# Antibody variants against a STAS/SEC14 domain-containing protein

The target is a STAS/SEC14 domain-containing protein from Bacillota.

Target sequence: MLNRKSPGGSMFPYYYKGGEIHCLKFGSMYQRYDDFLKVMIAEEEFIRSTHKQLRVWVDFYKTDLKQEGLVVFVDFLLRIQEQLVKLSIVGLSFSNVYRCKKLLKKAGITLPVQFFKDPEDAKTWLVHERA

Starting antibody Fv, numbered sequentially along each chain: VH: QVQLVQSGAEVKKPGASVKVSCKASGYISPFDQIHWVRQAPGQGLEWMGRIYLGADYAKYAPRLQDRVTMTRDTSTSTVYMELSSLRSEDTAVYYCARTDRALPMGYWGQGTTVTVSS VL: DVVMTQSPLSLPVTLGQPASISCKSSQSLLFFYGINYLHWFQQRPGQSPRRLIYKASRRDSGVPDRFSGSGSGTDFTLKISRVEAEDVGVYYCMQDYYTPLTFGQGTRLEIK

In silico complex, binder last:
């Protein structure tokens, strides 16, 4: 097993309380939509290359996603959904959580998705059910 | 309706470079990819690489990565494939092909014949 | 690189008779949920390739139901239940599970 960094800067593999998770660091992009899109595309290619099903933690802290950014994020999830076991999301405002939930339902995404305020709770939930 | 229109035939000498264009029409997602595939006379298909339409992000076949560059021009919805240090074995028809909702190569351009001869 | 091996390389068929093309990969293309990253393309004489079958068994839009794909892992088959004159051409399998993407050598289907 080789340790490496994903395009977004996360260690891979990464273990949290004994469970393997992948962290998508989409935070601190403020309003720089092009940077967000570039990292997201690079992470898609990375995830595909793992050939693994993954429990995924997503951080949007200090990234100001408009409706357009959330639509693109949901499209990203659709493209990789066969590789996702569970998804936890932190760093979205209440209004963006609401918008994201509506977009996920409209897209027909059925994998478990949860939103958290506390990043540690989000990681704990990912590995909770054996994770 | 999606269409891919490629630039015209090229005749080149060994050692030169060629740049083939592929203009995409219709709706374009930032996650759509343009693949380049070539076919030497009487031979099969060889994948050369791919580029995303939404970002300057490309992956190349290892055998060609030192000689191939793929770029895009967002203002004209055009992708370019440039192959340098041409050899006679690079004589082929070069195709661009676009993903269709994460399915590979659902739309194909008409092909561009590149002939490398002295 | 994943090697894709097709057989036969030449396939003469009588009009109205079935045809079968084998494709074998050097690595498994099977992913979770039964998904196989194996696709079939048709190239008619003088034309660009056209996708026929994706993910081993799913027909692309506008592809006649006489075409069917099957198989899993390393062994895949394309079948034409009754060959028509328009089916003449070269058929390629292709995998996109591993980079670089790779094609089989092609199977030339001809009417005898």
């Amino acid at each position: 097993m080789l340790n490496r960094k994903s395009p977004g800067g996360s260690m891979f593999p990464y273990y949290y309380k004994g469970g393997e998770i992948h962290c998508l660091k989409f935070g601190s992009m403020y309003q720089r939509y092009d940077d967000f899109l570039k990292v997201m595309i690079a992470e898609e290619e990375f995830i595909r290359s793992t050939h693994k099903q993954l429990r995924v933690w997503v951080d949007f802290y200090k990234t100001d996603l408009k409706q357009e950014g959330l639509v693109v994020f949901v499209d990203f999830l659709l493209r990789i959904q066969e590789q996702l076991v569970k998804l936890s999301i932190v760093g979205l405002s209440f209004s963006n959580v609401y918008r994201c939930k509506k977009l996920l339902k409209k897209a027909g995404i059925t994998l478990p998705v949860q939103f958290f305020k506390d990043p540690e709770d989000a990681k704990t939930w990912l590995v909770h059910e054996r994770a | 309706q999606v269409q891919l229109v490629q630039s015209g035939a090229e005749v080149k000498k060994p050692g030169a470079s060629v740049k083939v264009s592929c203009k995409a029409s219709g709706y374009i997602s930032p996650f759509d990819q343009i693949h380049w595939v070539r076919q030497a006379p009487g031979q099969g298909l060889e994948w050369m690489g791919r580029i995303y339409l939404g970002a300057d992000y490309a992956k190349y076949a290892p055998r060609l990565q030192d000689r191939v560059t793929m770029t895009r021009d967002t203002s004209t919805s055009t992708v370019y494939m440039e192959l340098s240090s041409l050899r006679s074995e690079d004589t082929a028809v070069y195709y661009c092909a676009r993903t269709d909702r994460a399915l590979p190569m659902g739309y194909w351009g008409q092909g561009t014949t590149v002939t490398v001869s002295s | 690189d994943v090697v894709m091996t097709q057989s036969p390389l030449s396939l003469p068929v009588t009009l109205g008779q079935p045809a079968s093309i084998s494709c074998k990969s050097s690595q498994s293309l099977l992913f979770f949920y039964g998904i196989n990253y194996l696709h079939w393309f048709q190239q008619r004489p003088g034309q660009s390739p056209r996708r026929l079958i994706y993910k081993a068994s799913r027909r692309d839009s506008g592809v006649p139901d006489r075409f069917s794909g099957s198989g899993s892992g390393t062994d895949f088959t394309l079948k034409i239940s009754r060959v028509e004159a328009e089916d003449v051409g070269v058929y390629y399998c292709m995998q996109d599970y591993y980079t670089p993407l790779t094609f089989g050598q092609g199977t030339r289907l001809e009417i005898k």

All structures and binding outcomes here are predictions, with no affinity measurements behind them.

## Light-chain CDR1 beside target Gln53

Problem. The starting antibody is the first working design. What happens on mutating light-chain Tyr33 to Lys?

Solution. The variant is less likely to bind, by the model. Tyrosine hydrogen-bonds to target Gln53, and a flexible, charged lysine may replace it poorly in this setting. No reliable pose emerges to confirm that.

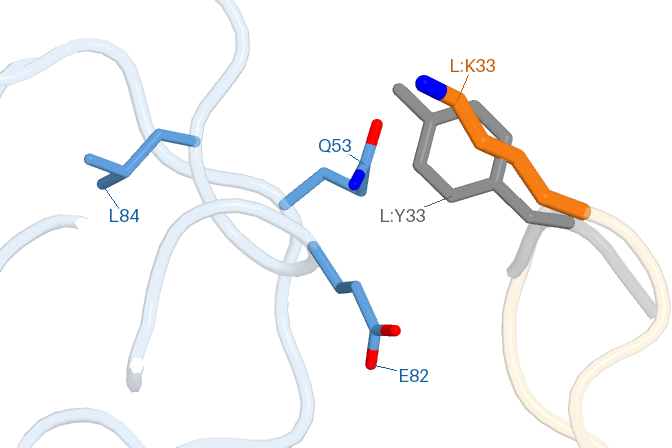
Light-chain Tyr33 (gray) to Lys (orange), with target Gln53, Glu82 and Leu84 in blue. These views use one predicted model apiece and draw its polar contacts as dashes; the text counts only contacts that most of the models share.

Problem. How about light-chain Tyr33 to Ile?

Solution. The model makes binding far less likely. The variant's placement is uncertain, but a short, branched hydrocarbon has no polar group to offer target Gln53, which may explain the cost.

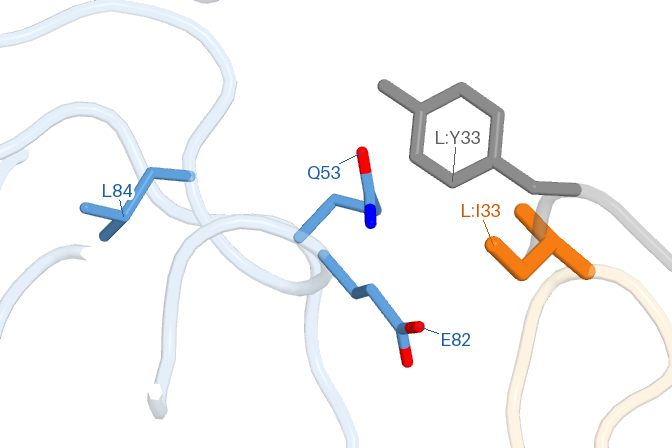
Light-chain Tyr33 to Ile, near target Gln53, Glu82 and Leu84.

## Heavy-chain loops on the target helices

Problem. What follows from changing heavy-chain Pro30 to Lys?

Solution. Binding is predicted to be much less likely. Proline rests against target Leu37 and restricts the CDR1 backbone. Lysine plausibly loosens the loop and brings charge to a nonpolar spot, though its own contacts are unresolved.

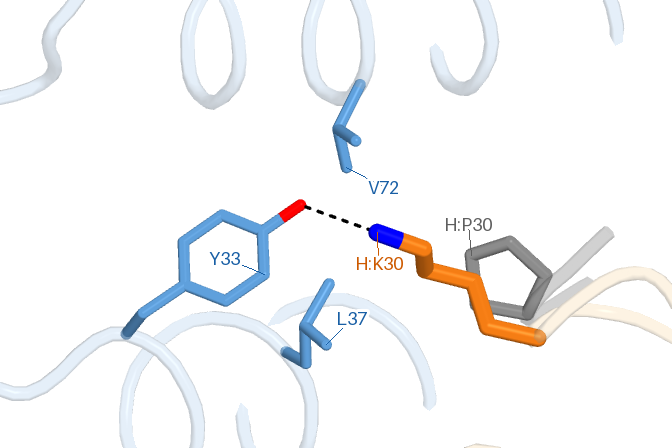
Heavy-chain Pro30 to Lys, with the target's Tyr33, Leu37 and Val72.

Problem. How does heavy-chain Phe31 to Glu fare?

Solution. This variant is far less likely to bind, by the model. Phenylalanine nestles among target Met40, Ile41, Val72, Asp75, Phe76 and Arg79, and its backbone hydrogen-bonds to Arg79. There is no dependable structure for the variant, but burying a carboxylate in this largely hydrophobic pocket, beside Asp75, is probably costly.

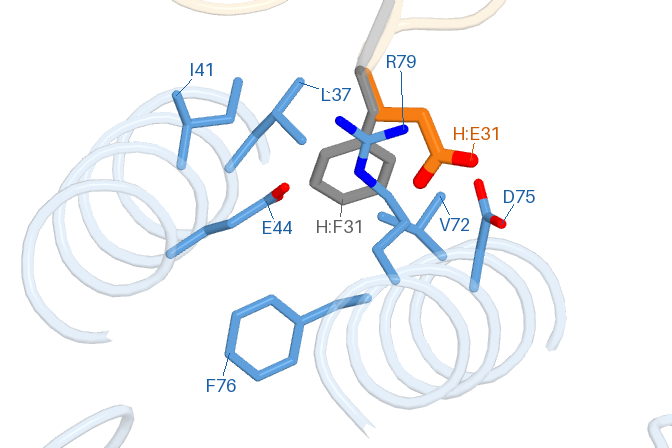
Heavy-chain Phe31 to Glu, overlaid on the earlier pose among target Ile41, Val72, Asp75, Phe76 and Arg79.

Problem. What is the effect of heavy-chain Gly54 to Pro?

Solution. The predicted chance of binding falls sharply. Glycine only grazes target Leu37 and Ile41, so contacts explain little, and the variant cannot be placed with confidence. Proline may forbid a backbone shape that CDR2 needs.

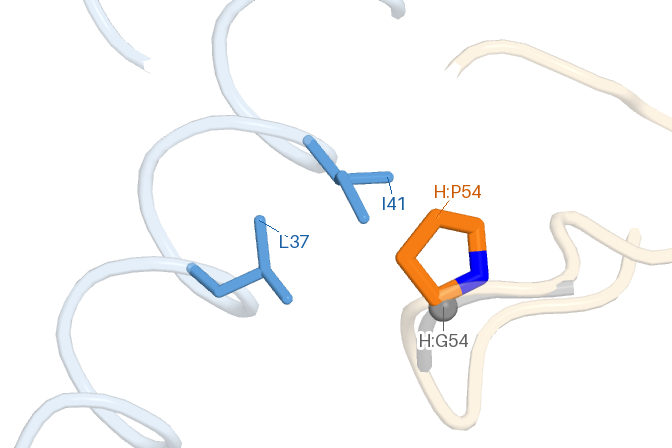
Heavy-chain Gly54 to Pro, overlaid on the earlier pose beside target Leu37 and Ile41.

## The light chain around target Glu82 and Gln83

Problem. What does light-chain Phe31 to Arg do?

Solution. It leaves the antibody much less likely to bind, by the model. The ring lies against target His51, Lys52 and Gln83. Arginine would give up aromatic packing and put a positive charge near Lys52, an inference made without a trustworthy new pose.

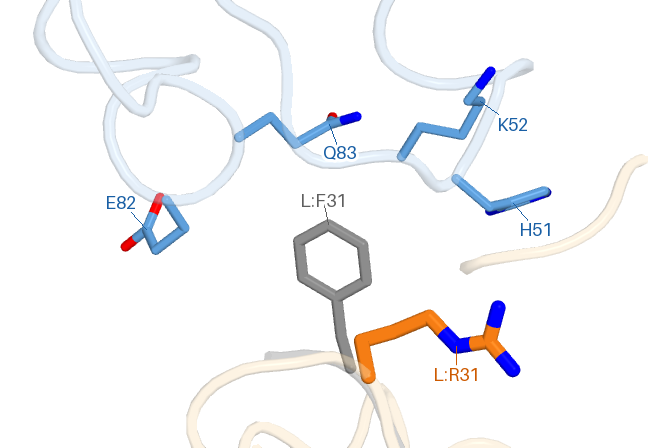
Light-chain Phe31 to Arg, overlaid on the earlier pose with target His51, Lys52 and Gln83.

Problem. And light-chain Lys55 to Leu?

Solution. The model rates binding far less likely. Lysine makes only marginal contact with target Glu82, and leucine's position is unresolved. Opposite charges attract across a gap, so the lysine may matter more than its slight contact suggests.

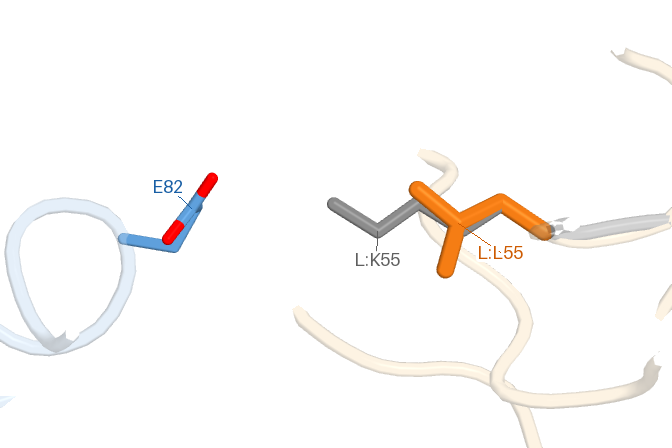
Light-chain Lys55 to Leu, overlaid on the earlier pose near target Glu82.

## The pocket around target Val72 and Phe76

Problem. How does heavy-chain Phe31 to Met fare?

Solution. The variant is far more likely to bind, by the model, and becomes the working design. Methionine keeps the packing against target Met40, Ile41, Val72, Asp75 and Phe76, but drops the contacts with Arg79. Heavy-chain Pro30 now reaches target Val72, and heavy-chain Gln33 meets target Arg79. A flexible hydrophobic side chain may fill the pocket while letting the loop settle closer.

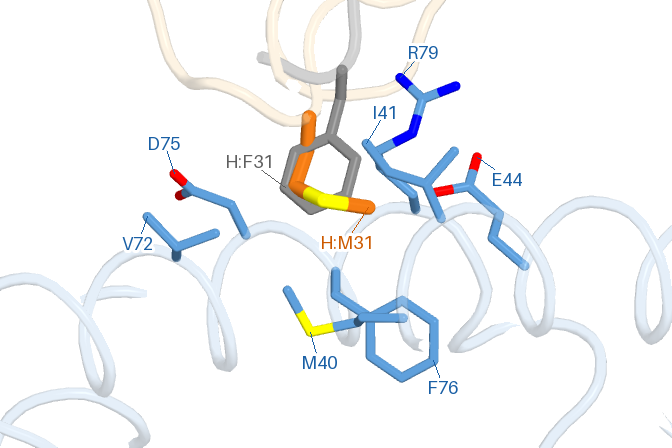
Heavy-chain Phe31 to Met, among target Met40, Ile41, Val72, Asp75 and Phe76.

## Around target Glu45 and Glu82

Problem. What happens when heavy-chain Tyr52 to Trp is paired with light-chain Phe31 to Tyr?

Solution. The pair is predicted to be far less likely to bind than the working design. Heavy-chain Tyr52 contacts target Ile41, Glu44 and Glu45, hydrogen-bonding to both glutamates. Tryptophan keeps only the Ile41 and Glu45 packing. The new light-chain tyrosine leaves target His51, Lys52 and Gln53 to lie against Glu82 and Gln83, hydrogen-bonding to the latter.

Elsewhere, heavy-chain Asp32 gains a salt bridge to target Arg79, while light-chain Tyr98 loses target His51. Either mutation could be responsible for the decline.

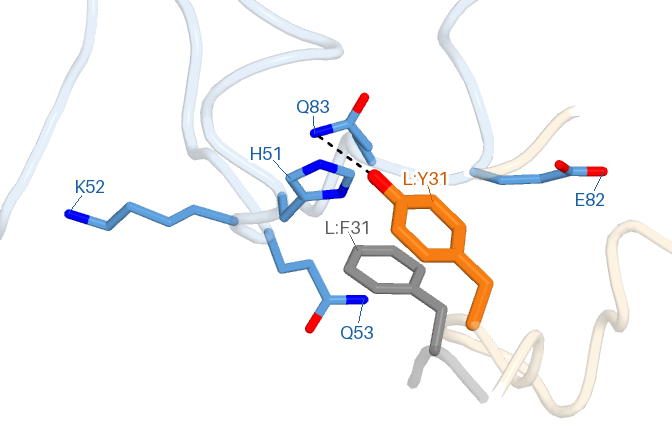
Light-chain Phe31 to Tyr, with target His51, Lys52, Gln53, Glu82 and Gln83.

Problem. What comes of heavy-chain Tyr57 to Phe?

Solution. Binding becomes much less likely, by the model. Both rings lie against target Ile41, Ala42 and Glu45, although heavy-chain Gln33 loses touch with target Arg79. The hydroxyl may suit this partly polar surface, but the contacts do not explain so large a drop.

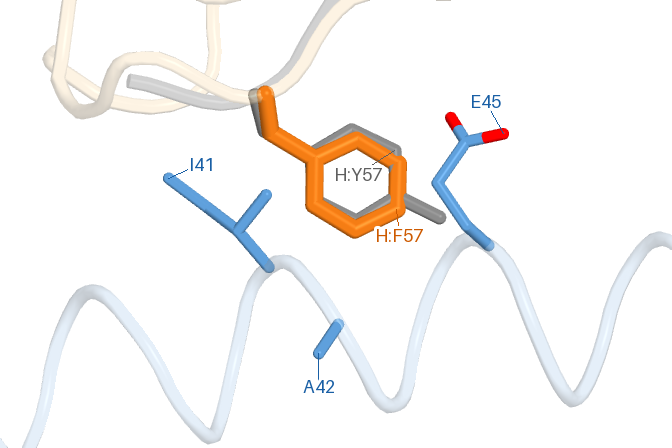
Heavy-chain Tyr57 to Phe, against target Ile41, Ala42 and Glu45.

Problem. How do heavy-chain Arg50 to Tyr and heavy-chain Gly54 to Met perform together?

Solution. The model finds this variant less likely to bind. Arginine's salt bridge to target Glu45 gives way to a hydrogen bond and packing, while methionine merely brushes target Leu37. Heavy-chain Tyr52 loses its hold on target Glu44, though the light chain gains packing against target Lys52 and Glu82. Lost charge pairing is a plausible cause, but the two mutations cannot be separated.

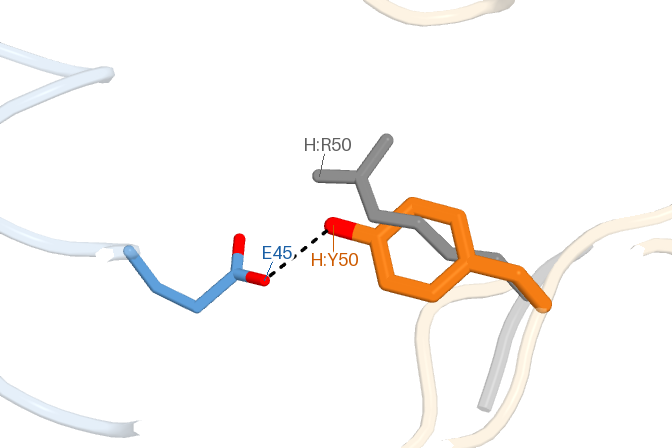
Heavy-chain Arg50 to Tyr, beside target Glu45.

Problem. What is the result of light-chain Lys55 to His?

Solution. Binding is far less likely, by the model. In the current working design, lysine lies against target Glu82 and forms a salt bridge with it. The variant has no reliable pose, but histidine is shorter and mostly neutral. Taken with the leucine result, this suggests a need for a long, positive side chain.

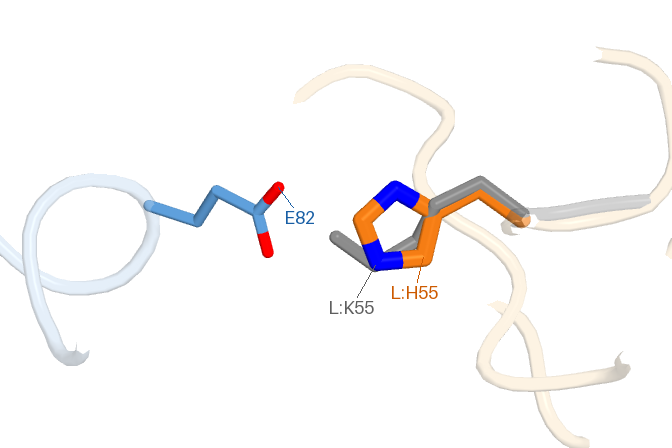
Light-chain Lys55 to His, overlaid on the earlier pose near target Glu82.

## The heavy chain along target Asp75 to Arg79

Problem. What does heavy-chain Arg101 to Val do?

Solution. It makes binding more likely, by the model, and joins heavy-chain Met31 in the working design. Arginine only skims target Leu78 and Ala107, whereas valine sits against Leu78 and its backbone hydrogen-bonds to target Arg79. Heavy-chain Asp32 gains a salt bridge to that arginine as heavy-chain Gln33 loses contact with it. Removing a bulky positive residue may let CDR3 approach Arg79 more easily.

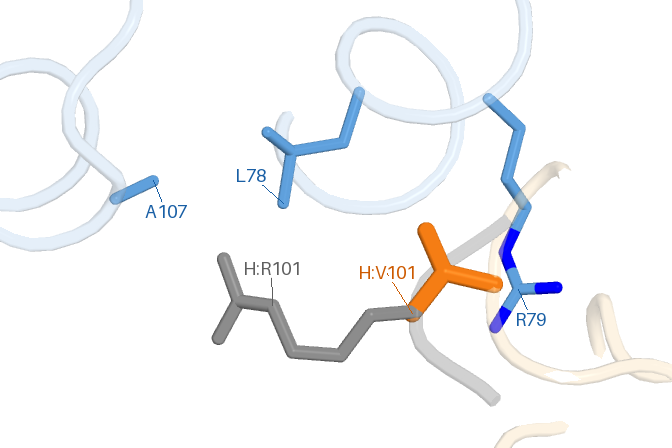
Heavy-chain Arg101 to Val, with target Leu78, Arg79 and Ala107.

Problem. How does heavy-chain Ser29 to Asn compare?

Solution. The variant is predicted to be much less likely to bind. Both residues hydrogen-bond to target Asp75, so the contacts leave this unexplained. Perhaps the larger amide makes the bond with more strain.

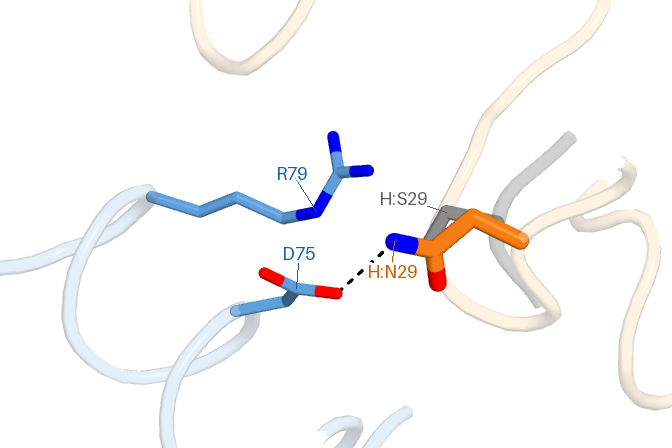
Heavy-chain Ser29 to Asn, near target Asp75 and Arg79.

## From target Glu45 to Gln53

Problem. What follows from heavy-chain Tyr57 to His?

Solution. The modelled likelihood of binding drops steeply. Histidine retains the packing against target Ile41, Ala42 and Glu45 and adds a hydrogen bond to Glu45. However, heavy-chain Gln33 and Tyr52 lose their bonds to that glutamate, and heavy-chain Asp32 loses its salt bridge to target Arg79. The new bond seems to come at the expense of the surrounding network.

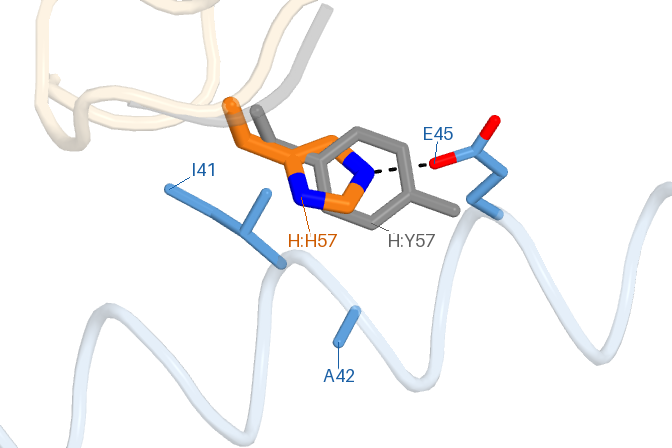
Heavy-chain Tyr57 to His, against target Ile41, Ala42 and Glu45.

Problem. What happens when light-chain Tyr33 to Lys is combined with light-chain Thr99 to Asp?

Solution. The variant is more likely to bind, by the model, and both mutations are kept. Tyrosine rests against target Gln53, which lysine hardly reaches. Threonine has no steady target contact, while aspartate sits near the like-charged target Glu45, and heavy-chain Gln33 loses its hydrogen bond to that residue.

These contacts do not account for the gain. The lysine alone was unfavorable in the starting antibody, but the background has since changed, so the aspartate cannot be given the credit.

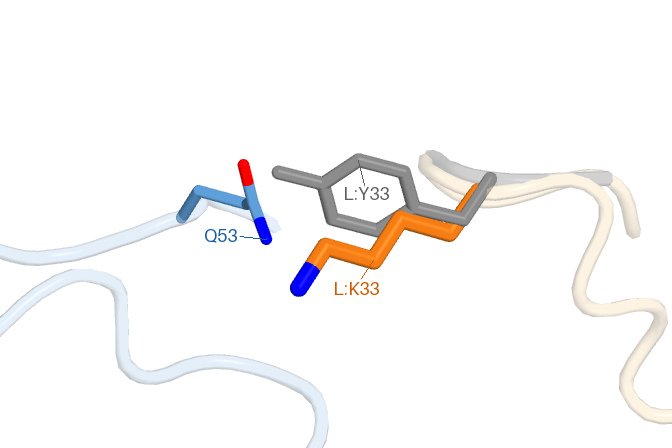
Light-chain Tyr33 to Lys, beside target Gln53.

## The whole interface

The best design of the series carries heavy-chain Met31 and Val101 with light-chain Lys33 and Asp99. By the model, it is far more likely to bind than the starting antibody, and its interface is predicted with confidence.

Final sequence: VH: QVQLVQSGAEVKKPGASVKVSCKASGYISPMDQIHWVRQAPGQGLEWMGRIYLGADYAKYAPRLQDRVTMTRDTSTSTVYMELSSLRSEDTAVYYCARTDVALPMGYWGQGTTVTVSS VL: DVVMTQSPLSLPVTLGQPASISCKSSQSLLFFKGINYLHWFQQRPGQSPRRLIYKASRRDSGVPDRFSGSGSGTDFTLKISRVEAEDVGVYYCMQDYYDPLTFGQGTRLEIK

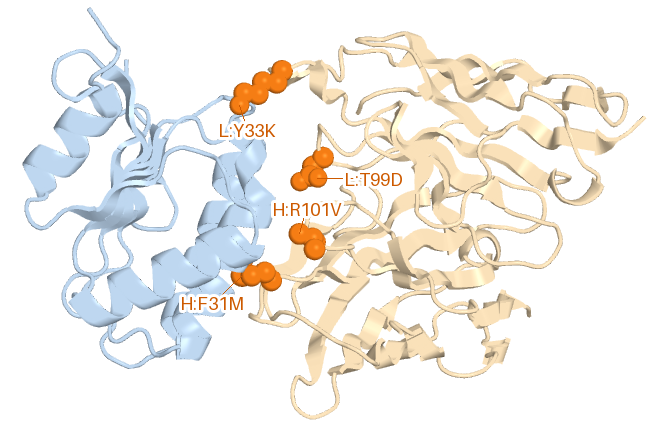
The final complex, with the target pale blue, the antibody pale orange and the side chains that differ from the start as orange spheres.

The predictions favor a hydrophobic residue at heavy-chain position 31, methionine over phenylalanine, in the pocket lined by target Met40, Ile41, Val72 and Phe76. Beside it they prefer heavy-chain Ser29 and Pro30. Near target Leu78 and Arg79, valine suits heavy-chain position 101 better than arginine.

The target's glutamates appear to want positive partners: light-chain Lys55 for Glu82 and, less certainly, heavy-chain Arg50 for Glu45. Tyrosine is preferred to phenylalanine or histidine at heavy-chain position 57. Heavy-chain Tyr52 hydrogen-bonds to target Glu44 and Glu45, while light-chain Phe31 supplies an aromatic face to the target loop from His51 to Gln53.

The predictions argue against glutamate in the hydrophobic pocket, lysine at heavy-chain position 30 and proline at heavy-chain position 54. In the light chain, they disfavor arginine at position 31, isoleucine at position 33 and loss of the positive charge at position 55.